# Recognition of an ArsR/SmtB transcription factor by a minibinder

The target was a metalloregulator of the ArsR/SmtB transcription factor family from Gordonia rubripertincta, possibly one domain of the full protein. Its site was almost entirely helical, combining the amino-terminal region with a stretch near the far end of the chain.

Target sequence: MDAFEAIADPTRRALVERLAQRPARVVDLAAEHPVSRPAISRHLRVLGEAGVVAAVDHGRERHYELVSGGLAPVRDWLDGLASGATQPFGEHHLVS

Starting binder, a 93-residue helical miniprotein: MSSLSKEELAEKYFNSDDPKVLAQFYSTALFVYGIPHAKGERQKRLAIELARRYRRRLRETGDEEAERLLEEFVSRTPSARRFYERVEREEEQ

Predicted complex (target, then binder):
């Protein structure tokens, strides 16, 4: 799953926004959101597979944090579309 | 080993006329562009124009549920709200 699809879900976006403030454990996220621990863990796995978040062990506790540059693939893609909006690219026949 | 090429992503999201896809794309763009980063004013202007293009396409669908989902997302997502407000101020031509 790419980063764009990983953050298309509103719950996953809320988790990303929360983790942008500071790292958190699953128990912390579950206490802050109306989402069960298993659901939080599943969302974090999806985000991790997309490279958006990472698990880091601090002693016996697993914390999740936002990967620096983890959203860059999505941003770079959007920037490319924005720049290409004034140039013909793969779309010039479909606009007719 | 990427999952989708730039062309495949464009066809799936950028060129779609499906109201749910447009809302999903616009919400994601608002979120990504709403997170602070170091970019020049030219790039920010281009991002706003792209977002406005998608906002108009979504509005043209007339799909009330897609519009409601977008507004709920913005209301719950502070990082997206600032960029959303700039996009919605289209009268600054």

All structures and binding effects described here were computed, and none was measured. Each candidate was made from the best design so far, called the parent, and compared with it. Changed residues always belonged to the binder.

In the starting model, the binder's helix 2 lay across a nonpolar surface formed by the target's Phe4, Ile7, Val16, Val74, Trp77 and Leu78. Charged target residues, including Glu5, Arg13, Glu17, Arg75 and Asp79, bordered it.

## Helix 2 and its flanks

A candidate with glutamate in place of Gln24, in helix 2, and glycine in place of His37, in the following loop, ranked about level with the parent. Gln24 had rested against the target's Ala8, which glutamate only grazed, and glycine gave up histidine's contact with the target's Arg75. The binder's Ile35 and Ser79 settled against the target's Glu17, perhaps offsetting those losses. The parent was kept.

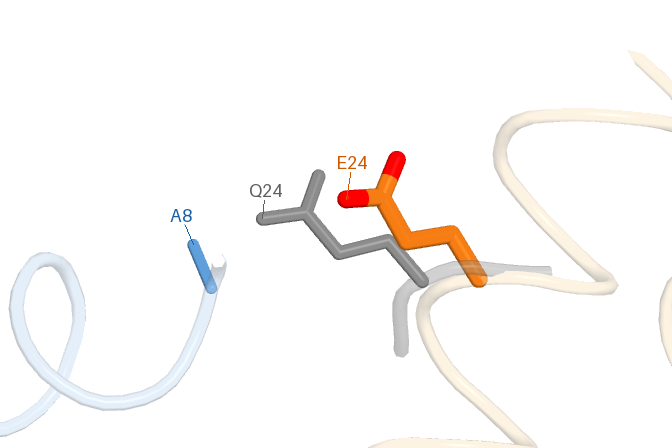
Glutamate in place of Gln24 beside the target's Ala8, with the old side chain gray, the new one orange and target residues blue. Here and below, any dashes link polar atoms that lie close in one sampled model; the text counts only contacts that most of the models share.

Tryptophan in place of Phe25, with aspartate in place of Ile35, both in helix 2, was predicted to impair binding. Phe25 had nestled among the target's Phe4, Trp77 and Leu78, while Ile35 brushed its Leu71 and Arg75. The candidate could not be placed reliably. An oversized ring or a charge beside nonpolar surface might have been responsible.

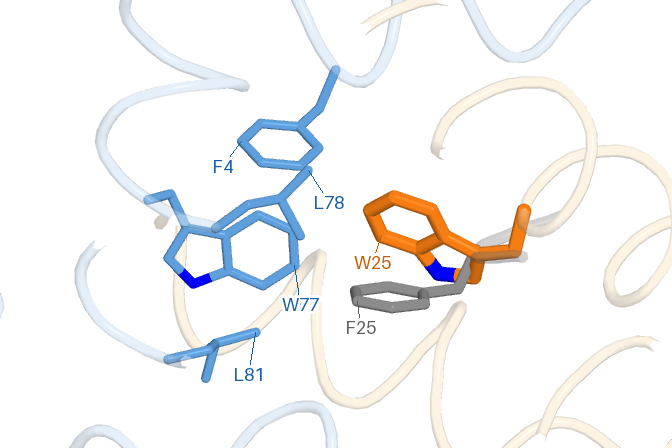
Tryptophan in place of Phe25, with the target's Phe4, Trp77, Leu78 and Leu81.

Phenylalanine in place of Lys6, in helix 1, together with tyrosine in place of Phe31, in helix 2, ranked worse. Lys6 had lain along the target's Trp77, and Phe31 against its Ile7, Arg13 and Val16. No dependable arrangement emerged for the pair. A hydroxyl might have suited the surroundings of Phe31 poorly, but this candidate could not separate the two changes.

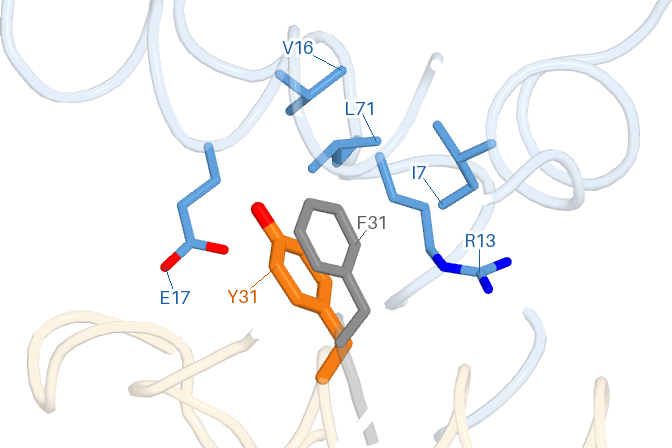
Tyrosine in place of Phe31, laid onto the parent's pose, near the target's Ile7, Arg13 and Val16.

With leucine in place of Gln43, in helix 3, the design was inferior by the score. Glutamine had made only glancing contact with the target's Asp79, and the candidate's position was uncertain. So small a contact explained little, although an amide would be a more natural neighbor for a carboxylate than a hydrocarbon would.

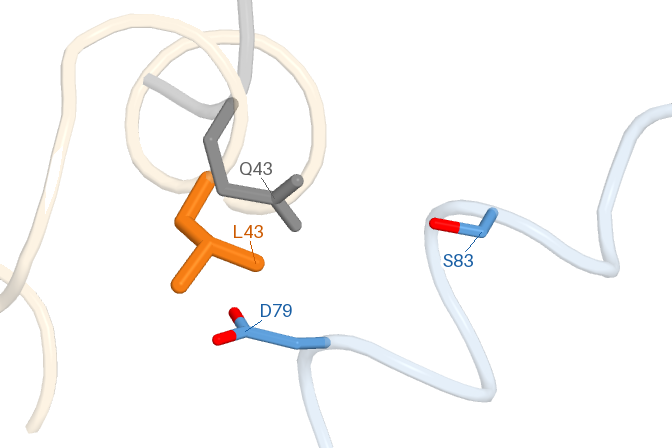
Leucine in place of Gln43, laid onto the parent's pose, with the target's Asp79 and Ser83.

Glutamine in place of Phe31 and methionine in place of Tyr33, both in helix 2, were together predicted to diminish binding. Tyr33 had covered the target's Leu78 and hydrogen-bonded to both the backbone and side chain of its Asp79. Methionine could not reproduce that bonding, and glutamine lacked the broad nonpolar face of Phe31. Either loss might have mattered, as the model gave no trustworthy new contacts.

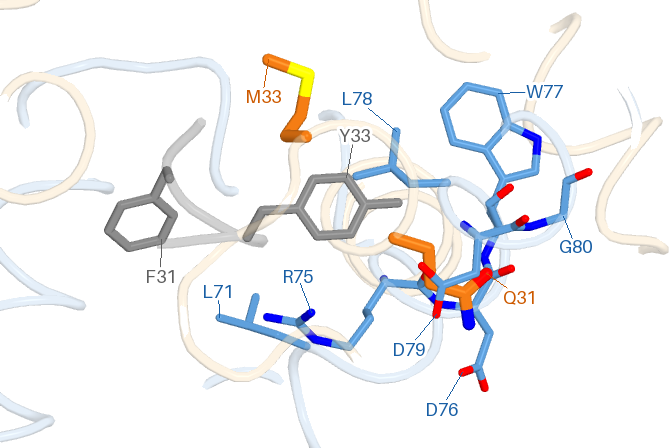
Glutamine in place of Phe31 and methionine in place of Tyr33, laid onto the parent's pose, with target residues including Arg75, Leu78 and Asp79.

A candidate carrying phenylalanine in place of Leu4, in the amino-terminal loop, and lysine in place of Tyr33 ranked worse. Leu4 had only skimmed the target's Asp2 and Glu5. Lysine could in principle have paired with the target's Asp79, but no convincing complex formed. Losing the tyrosine ring over the target's Leu78 was a plausible cause, though not an isolated one. The starting design remained the parent.

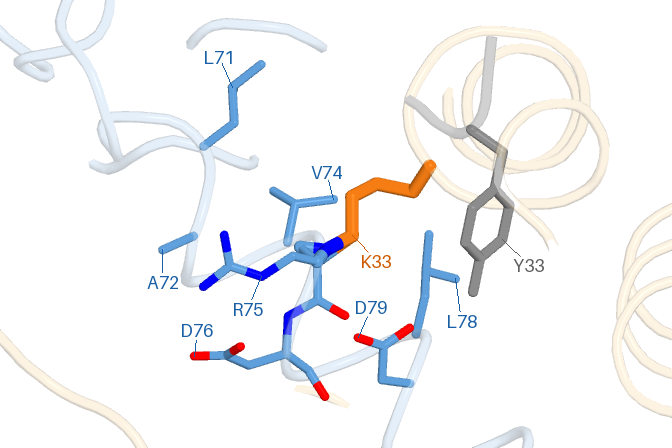
Lysine in place of Tyr33, with target residues including Arg75, Leu78 and Asp79.

Arginine in place of Lys6 and histidine in place of Asn15, both in helix 1, left predicted binding essentially unchanged. Arginine kept the positive charge but only brushed the target's Pro73 and Trp77, and neither residue at position 15 engaged the target steadily. A salt bridge appeared between the binder's Lys39 and the target's Asp76 without net benefit, and the changes were set aside.

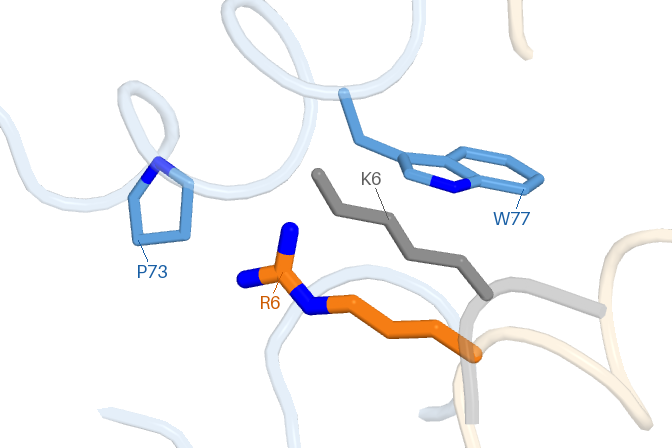
Arginine in place of Lys6 near the target's Pro73 and Trp77, with the old binder laid onto the new pose.

## The edges near the target's Leu71 and Glu17

Methionine in place of Pro36, at the end of helix 2, with glutamate in place of Pro78, in helix 5, was predicted to boost binding greatly. Pro36 had made no lasting contact, whereas the long, flexible methionine reached the target's Leu71, Ala72 and Arg75. Pro78 had leaned on the target's Glu17, and Glu78 hydrogen-bonded to it through the backbone, which has an amide hydrogen that proline lacks.

The binder's Ser27 also gained a hydrogen bond to the target's Arg13, while its Phe73 lost contact with that residue. Both added packing and new hydrogen bonding could have contributed, so neither change could take sole credit. This candidate became the parent.

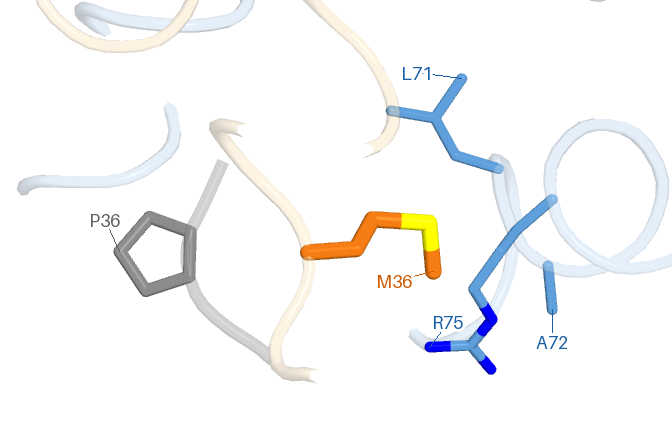
Methionine in place of Pro36 with the target's Leu71, Ala72 and Arg75, the old binder laid onto the new pose.

Arginine in place of Ser79, in helix 5, ranked far worse. Serine had held the target's Glu17 through both its backbone and its hydroxyl. Despite offering the opposite charge to that glutamate, arginine yielded no reliable pose. The short-range geometry of a small donor probably mattered more than charge attraction.

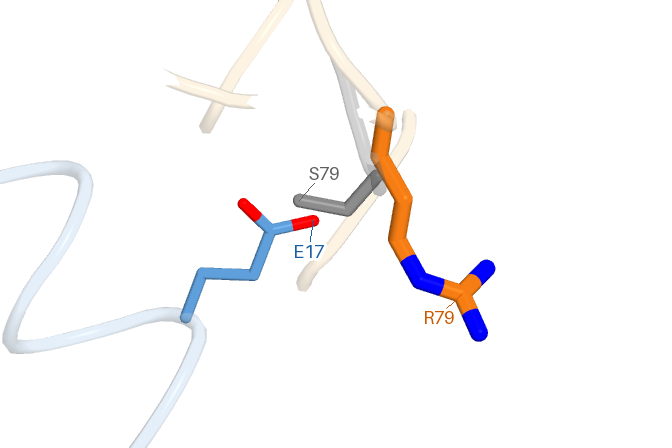
Arginine in place of Ser79 beside the target's Glu17.

Tyrosine in place of Glu78, in the same helix, was far inferior by the score. Glutamate's bond to the target's Glu17 had come from its backbone, which tyrosine shared, yet the candidate could not be docked with confidence. The contacts did not explain the loss, though they showed that a backbone donor alone was insufficient. The parent stood.

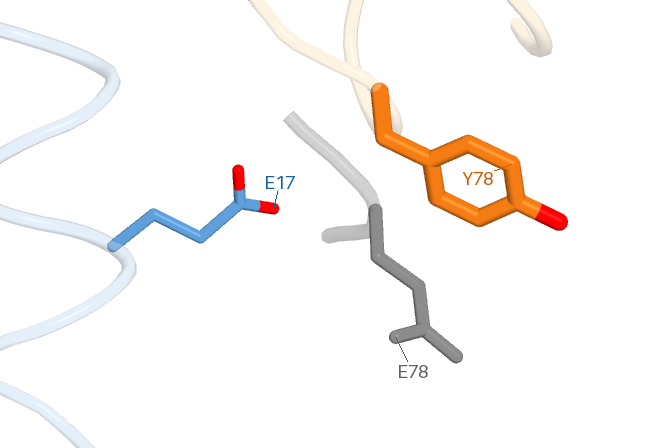
Tyrosine in place of Glu78 near the target's Glu17.

## The central rings and the amino terminus

Leucine in place of Phe25, in helix 2, was predicted to impair binding severely. Phenylalanine had spanned the target's Phe4, Trp77 and Leu78, and with leucine the complex became uncertain. Leucine was nonpolar too, but smaller and not flat. Alongside the earlier tryptophan candidate, this suggested a preference for the size and shape of a phenyl ring.

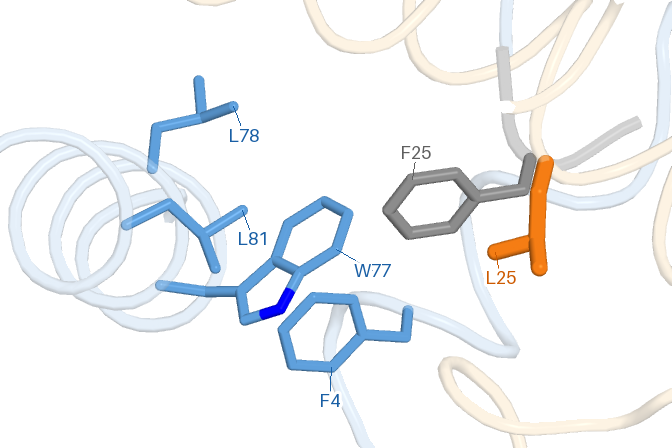
Leucine in place of Phe25 among the target's Phe4, Trp77, Leu78 and Leu81.

With aspartate in place of Ser3, in the amino-terminal loop, the candidate ranked far worse. Serine had lightly touched the target's Met1 and Asp2, while aspartate made no steady contact. Repulsion from the acidic Asp2 was conceivable, but the contacts hardly accounted for so large an effect.

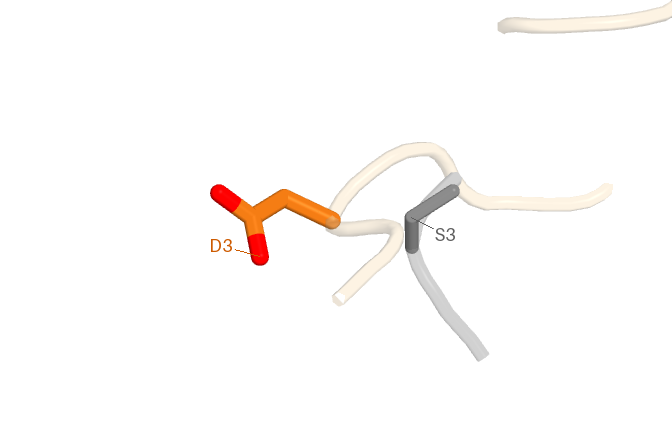
Aspartate in place of Ser3, with the old binder laid onto the new pose and no target residue close enough to draw.

Tyrosine in place of Phe31, this time alone, was predicted to diminish binding sharply. Phenylalanine had fitted against the target's Ile7, Arg13 and Val16, and the tyrosine candidate had no credible placement. Since only a hydroxyl was added, the site probably lacked room or a bonding partner for it. That reading also suited the earlier candidates with tyrosine or glutamine here. The parent was again retained.

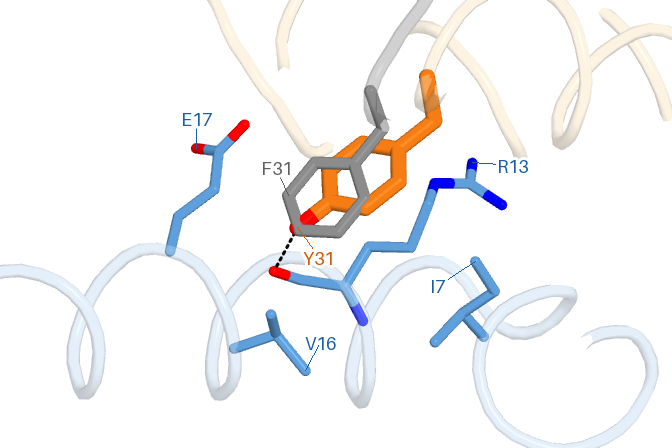
Tyrosine in place of Phe31, with the target's Ile7, Arg13, Val16 and Glu17.

## The rim and the supporting helices

Glutamate in place of Lys39, in the loop after helix 2, was predicted to improve binding. Lysine had sat close to the target's Arg75, setting two positive charges together. Glutamate made no steady contact, so relief of repulsion was a likelier explanation than a new salt bridge. The binder's Thr28 gained contact with the target's Ala8, while its Tyr33 lost the bond to the backbone of the target's Asp79. The change was carried forward.

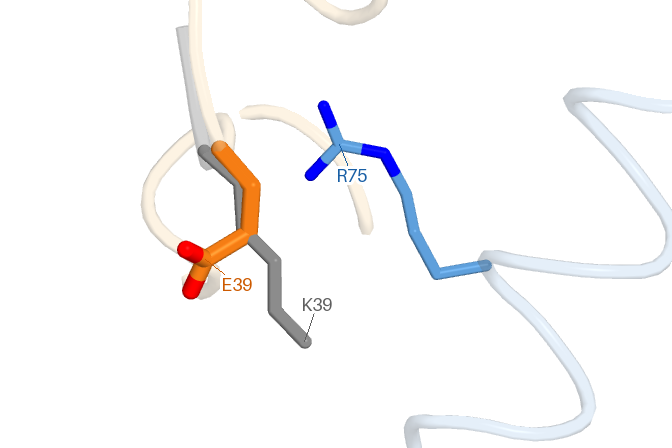
Glutamate in place of Lys39 near the target's Arg75.

Glutamine in place of Phe73, in helix 4, made no clear difference to the ranking. Both side chains lay against the target's Pro10, and glutamine added a hydrogen bond to its Arg13. Meanwhile the binder's Gln24 lost a bond to the backbone of the target's Ala8, perhaps cancelling the gain. The parent did not change.

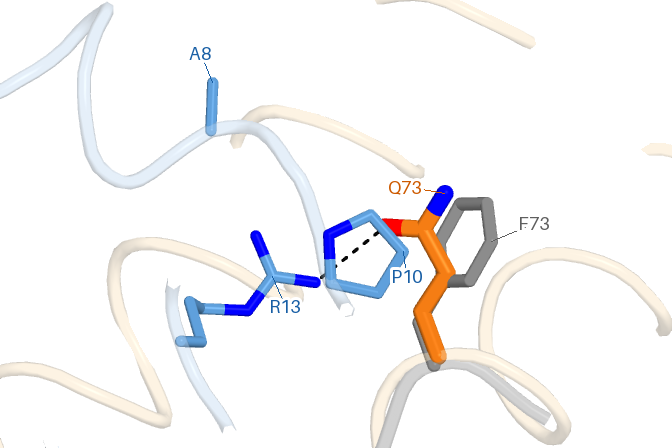
Glutamine in place of Phe73, with the target's Ala8, Pro10 and Arg13.

A candidate with glutamate in place of Lys6, in helix 1, and glutamine in place of Phe73 was superior by the score. Glu6 lay against the target's Trp77 as lysine had, and Gln73 again met its Pro10 and Arg13. The binder's Ser3 now hydrogen-bonded to the target's Asp2, and its Leu4 and Leu9 engaged the target's Met1. Because Gln73 alone had been neutral, Glu6 appeared to make the difference, at least in this pairing, possibly by helping the two amino termini settle together. Both changes entered the parent.

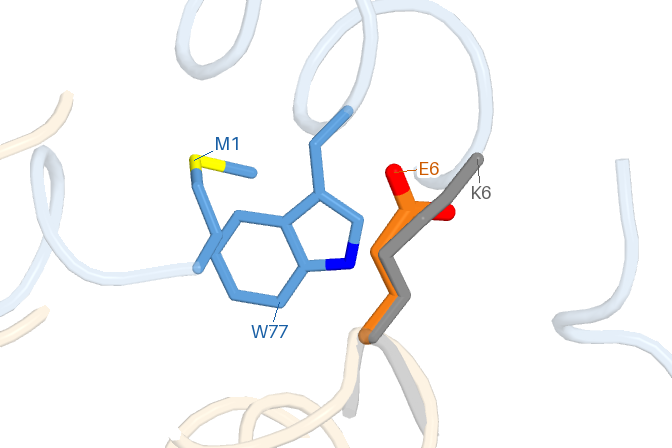
Glutamate in place of Lys6, with the target's Met1 and Trp77.

Tyrosine in place of Glu6, along with tyrosine in place of Phe25, ranked worse. Tyr6 touched the target's Trp77, Gly80 and Thr86 and bonded to the backbone of its Gly80 and Leu81. Tyr25, however, kept only the target's Phe4, losing Trp77, Leu78 and Leu81, and the new amino-terminal contacts vanished. Gains at the rim apparently failed to repay these losses, though neither change could be blamed alone. Both were dropped.

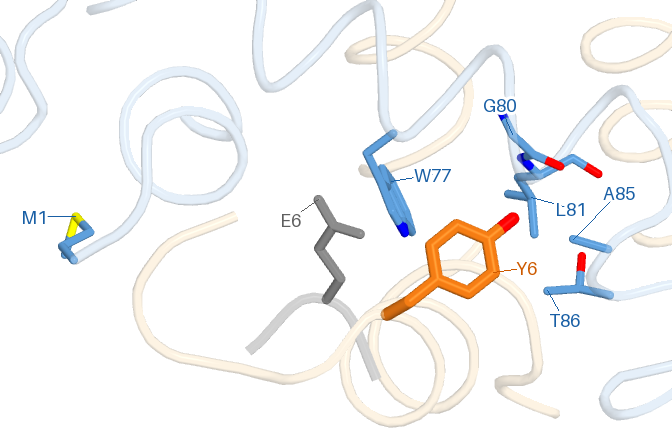
Tyrosine in place of Glu6, with target residues including Trp77, Gly80, Leu81 and Thr86.

Serine in place of Thr61, in helix 3, ranked better. Neither residue made steady contact with the target, so any effect was presumably indirect. In the new model, the binder's Tyr33 hydrogen-bonded to the backbone and side chain of the target's Asp79, and its Arg42 leaned against that aspartate, while contacts with the target's Ala82 and Ala85 were lost. Why removing a methyl group did this was unclear. The candidate became the parent.

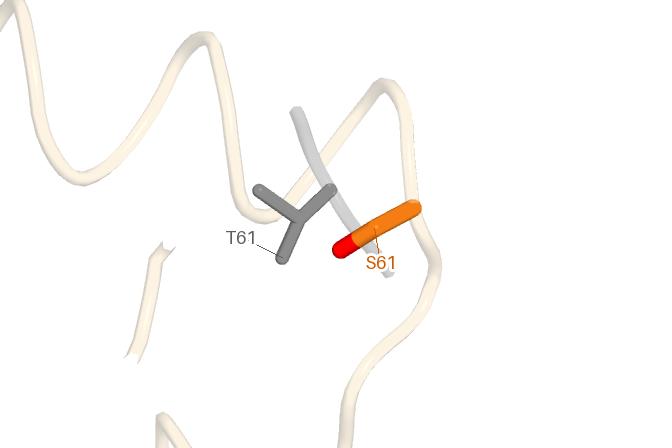
Serine in place of Thr61, with the old binder laid onto the new pose and no target residue near enough to draw.

Leucine in place of Phe14, in helix 1, and isoleucine in place of Arg76, in helix 4, were together inferior by the score. Leucine preserved contact with the target's Leu81. Isoleucine stayed against the target's Pro10 but could not replace arginine's hydrogen bond to its Thr11. The binder's Tyr33 also lost its bonds to the target's Asp79. These polar losses may have outweighed new packing by the binder's Leu46 and Leu50, and the parent was kept.

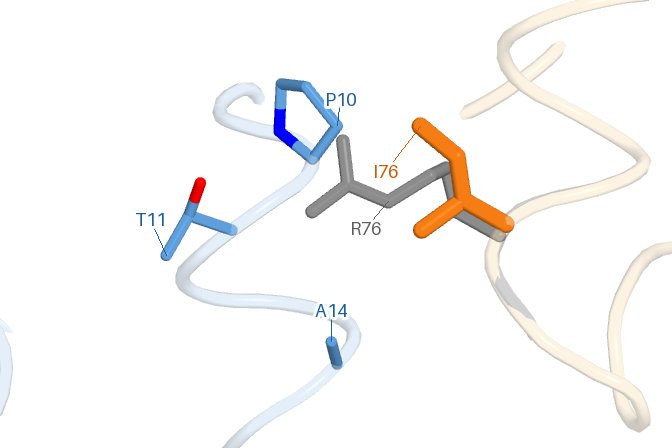
Isoleucine in place of Arg76, with the target's Pro10, Thr11 and Ala14.

## The assembled interface

The best design carried Glu6, Met36, Glu39, Ser61, Gln73 and Glu78. It ranked far better than the starting binder, and its interface was predicted with confidence.

Final sequence: MSSLSEEELAEKYFNSDDPKVLAQFYSTALFVYGIMHAEGERQKRLAIELARRYRRRLRESGDEEAERLLEEQVSRTESARRFYERVEREEEQ

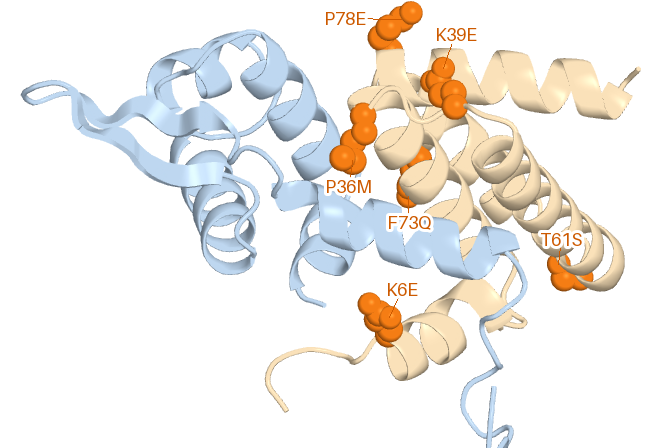
The final complex, with the target pale blue, the binder pale orange and side chains that differ from the start as orange spheres.

The predictions favored an interface carried by the binder's helix 2. They called for phenylalanine at position 25, against the target's Phe4, Trp77, Leu78 and Leu81, and at position 31, against its Ile7, Arg13 and Val16. The binder's Thr28, Ala29 and Val32 filled the space between. Its Tyr33 combined a ring over the target's Leu78 with a hydroxyl for Asp79, and its Met36 extended the nonpolar contact to the target's Leu71 and Ala72.

Around this center, the predictions favored well-placed polar groups: the binder's Glu78 backbone and small Ser79 at the target's Glu17, its Gln43 at the target's Asp79, and its Arg76 at the target's Thr11. Glutamate was preferred to lysine at binder position 39 and, alongside Gln73, at position 6. Serine was preferred at position 61, away from the interface.

They disfavored resizing the central phenylalanines or adding hydroxyls to them, bulky replacements at binder positions 78 and 79, aspartate at position 3, and positive charge beside the target's Arg75. The evidence for Tyr33, Met36 and Arg76 came from paired changes and was therefore less direct.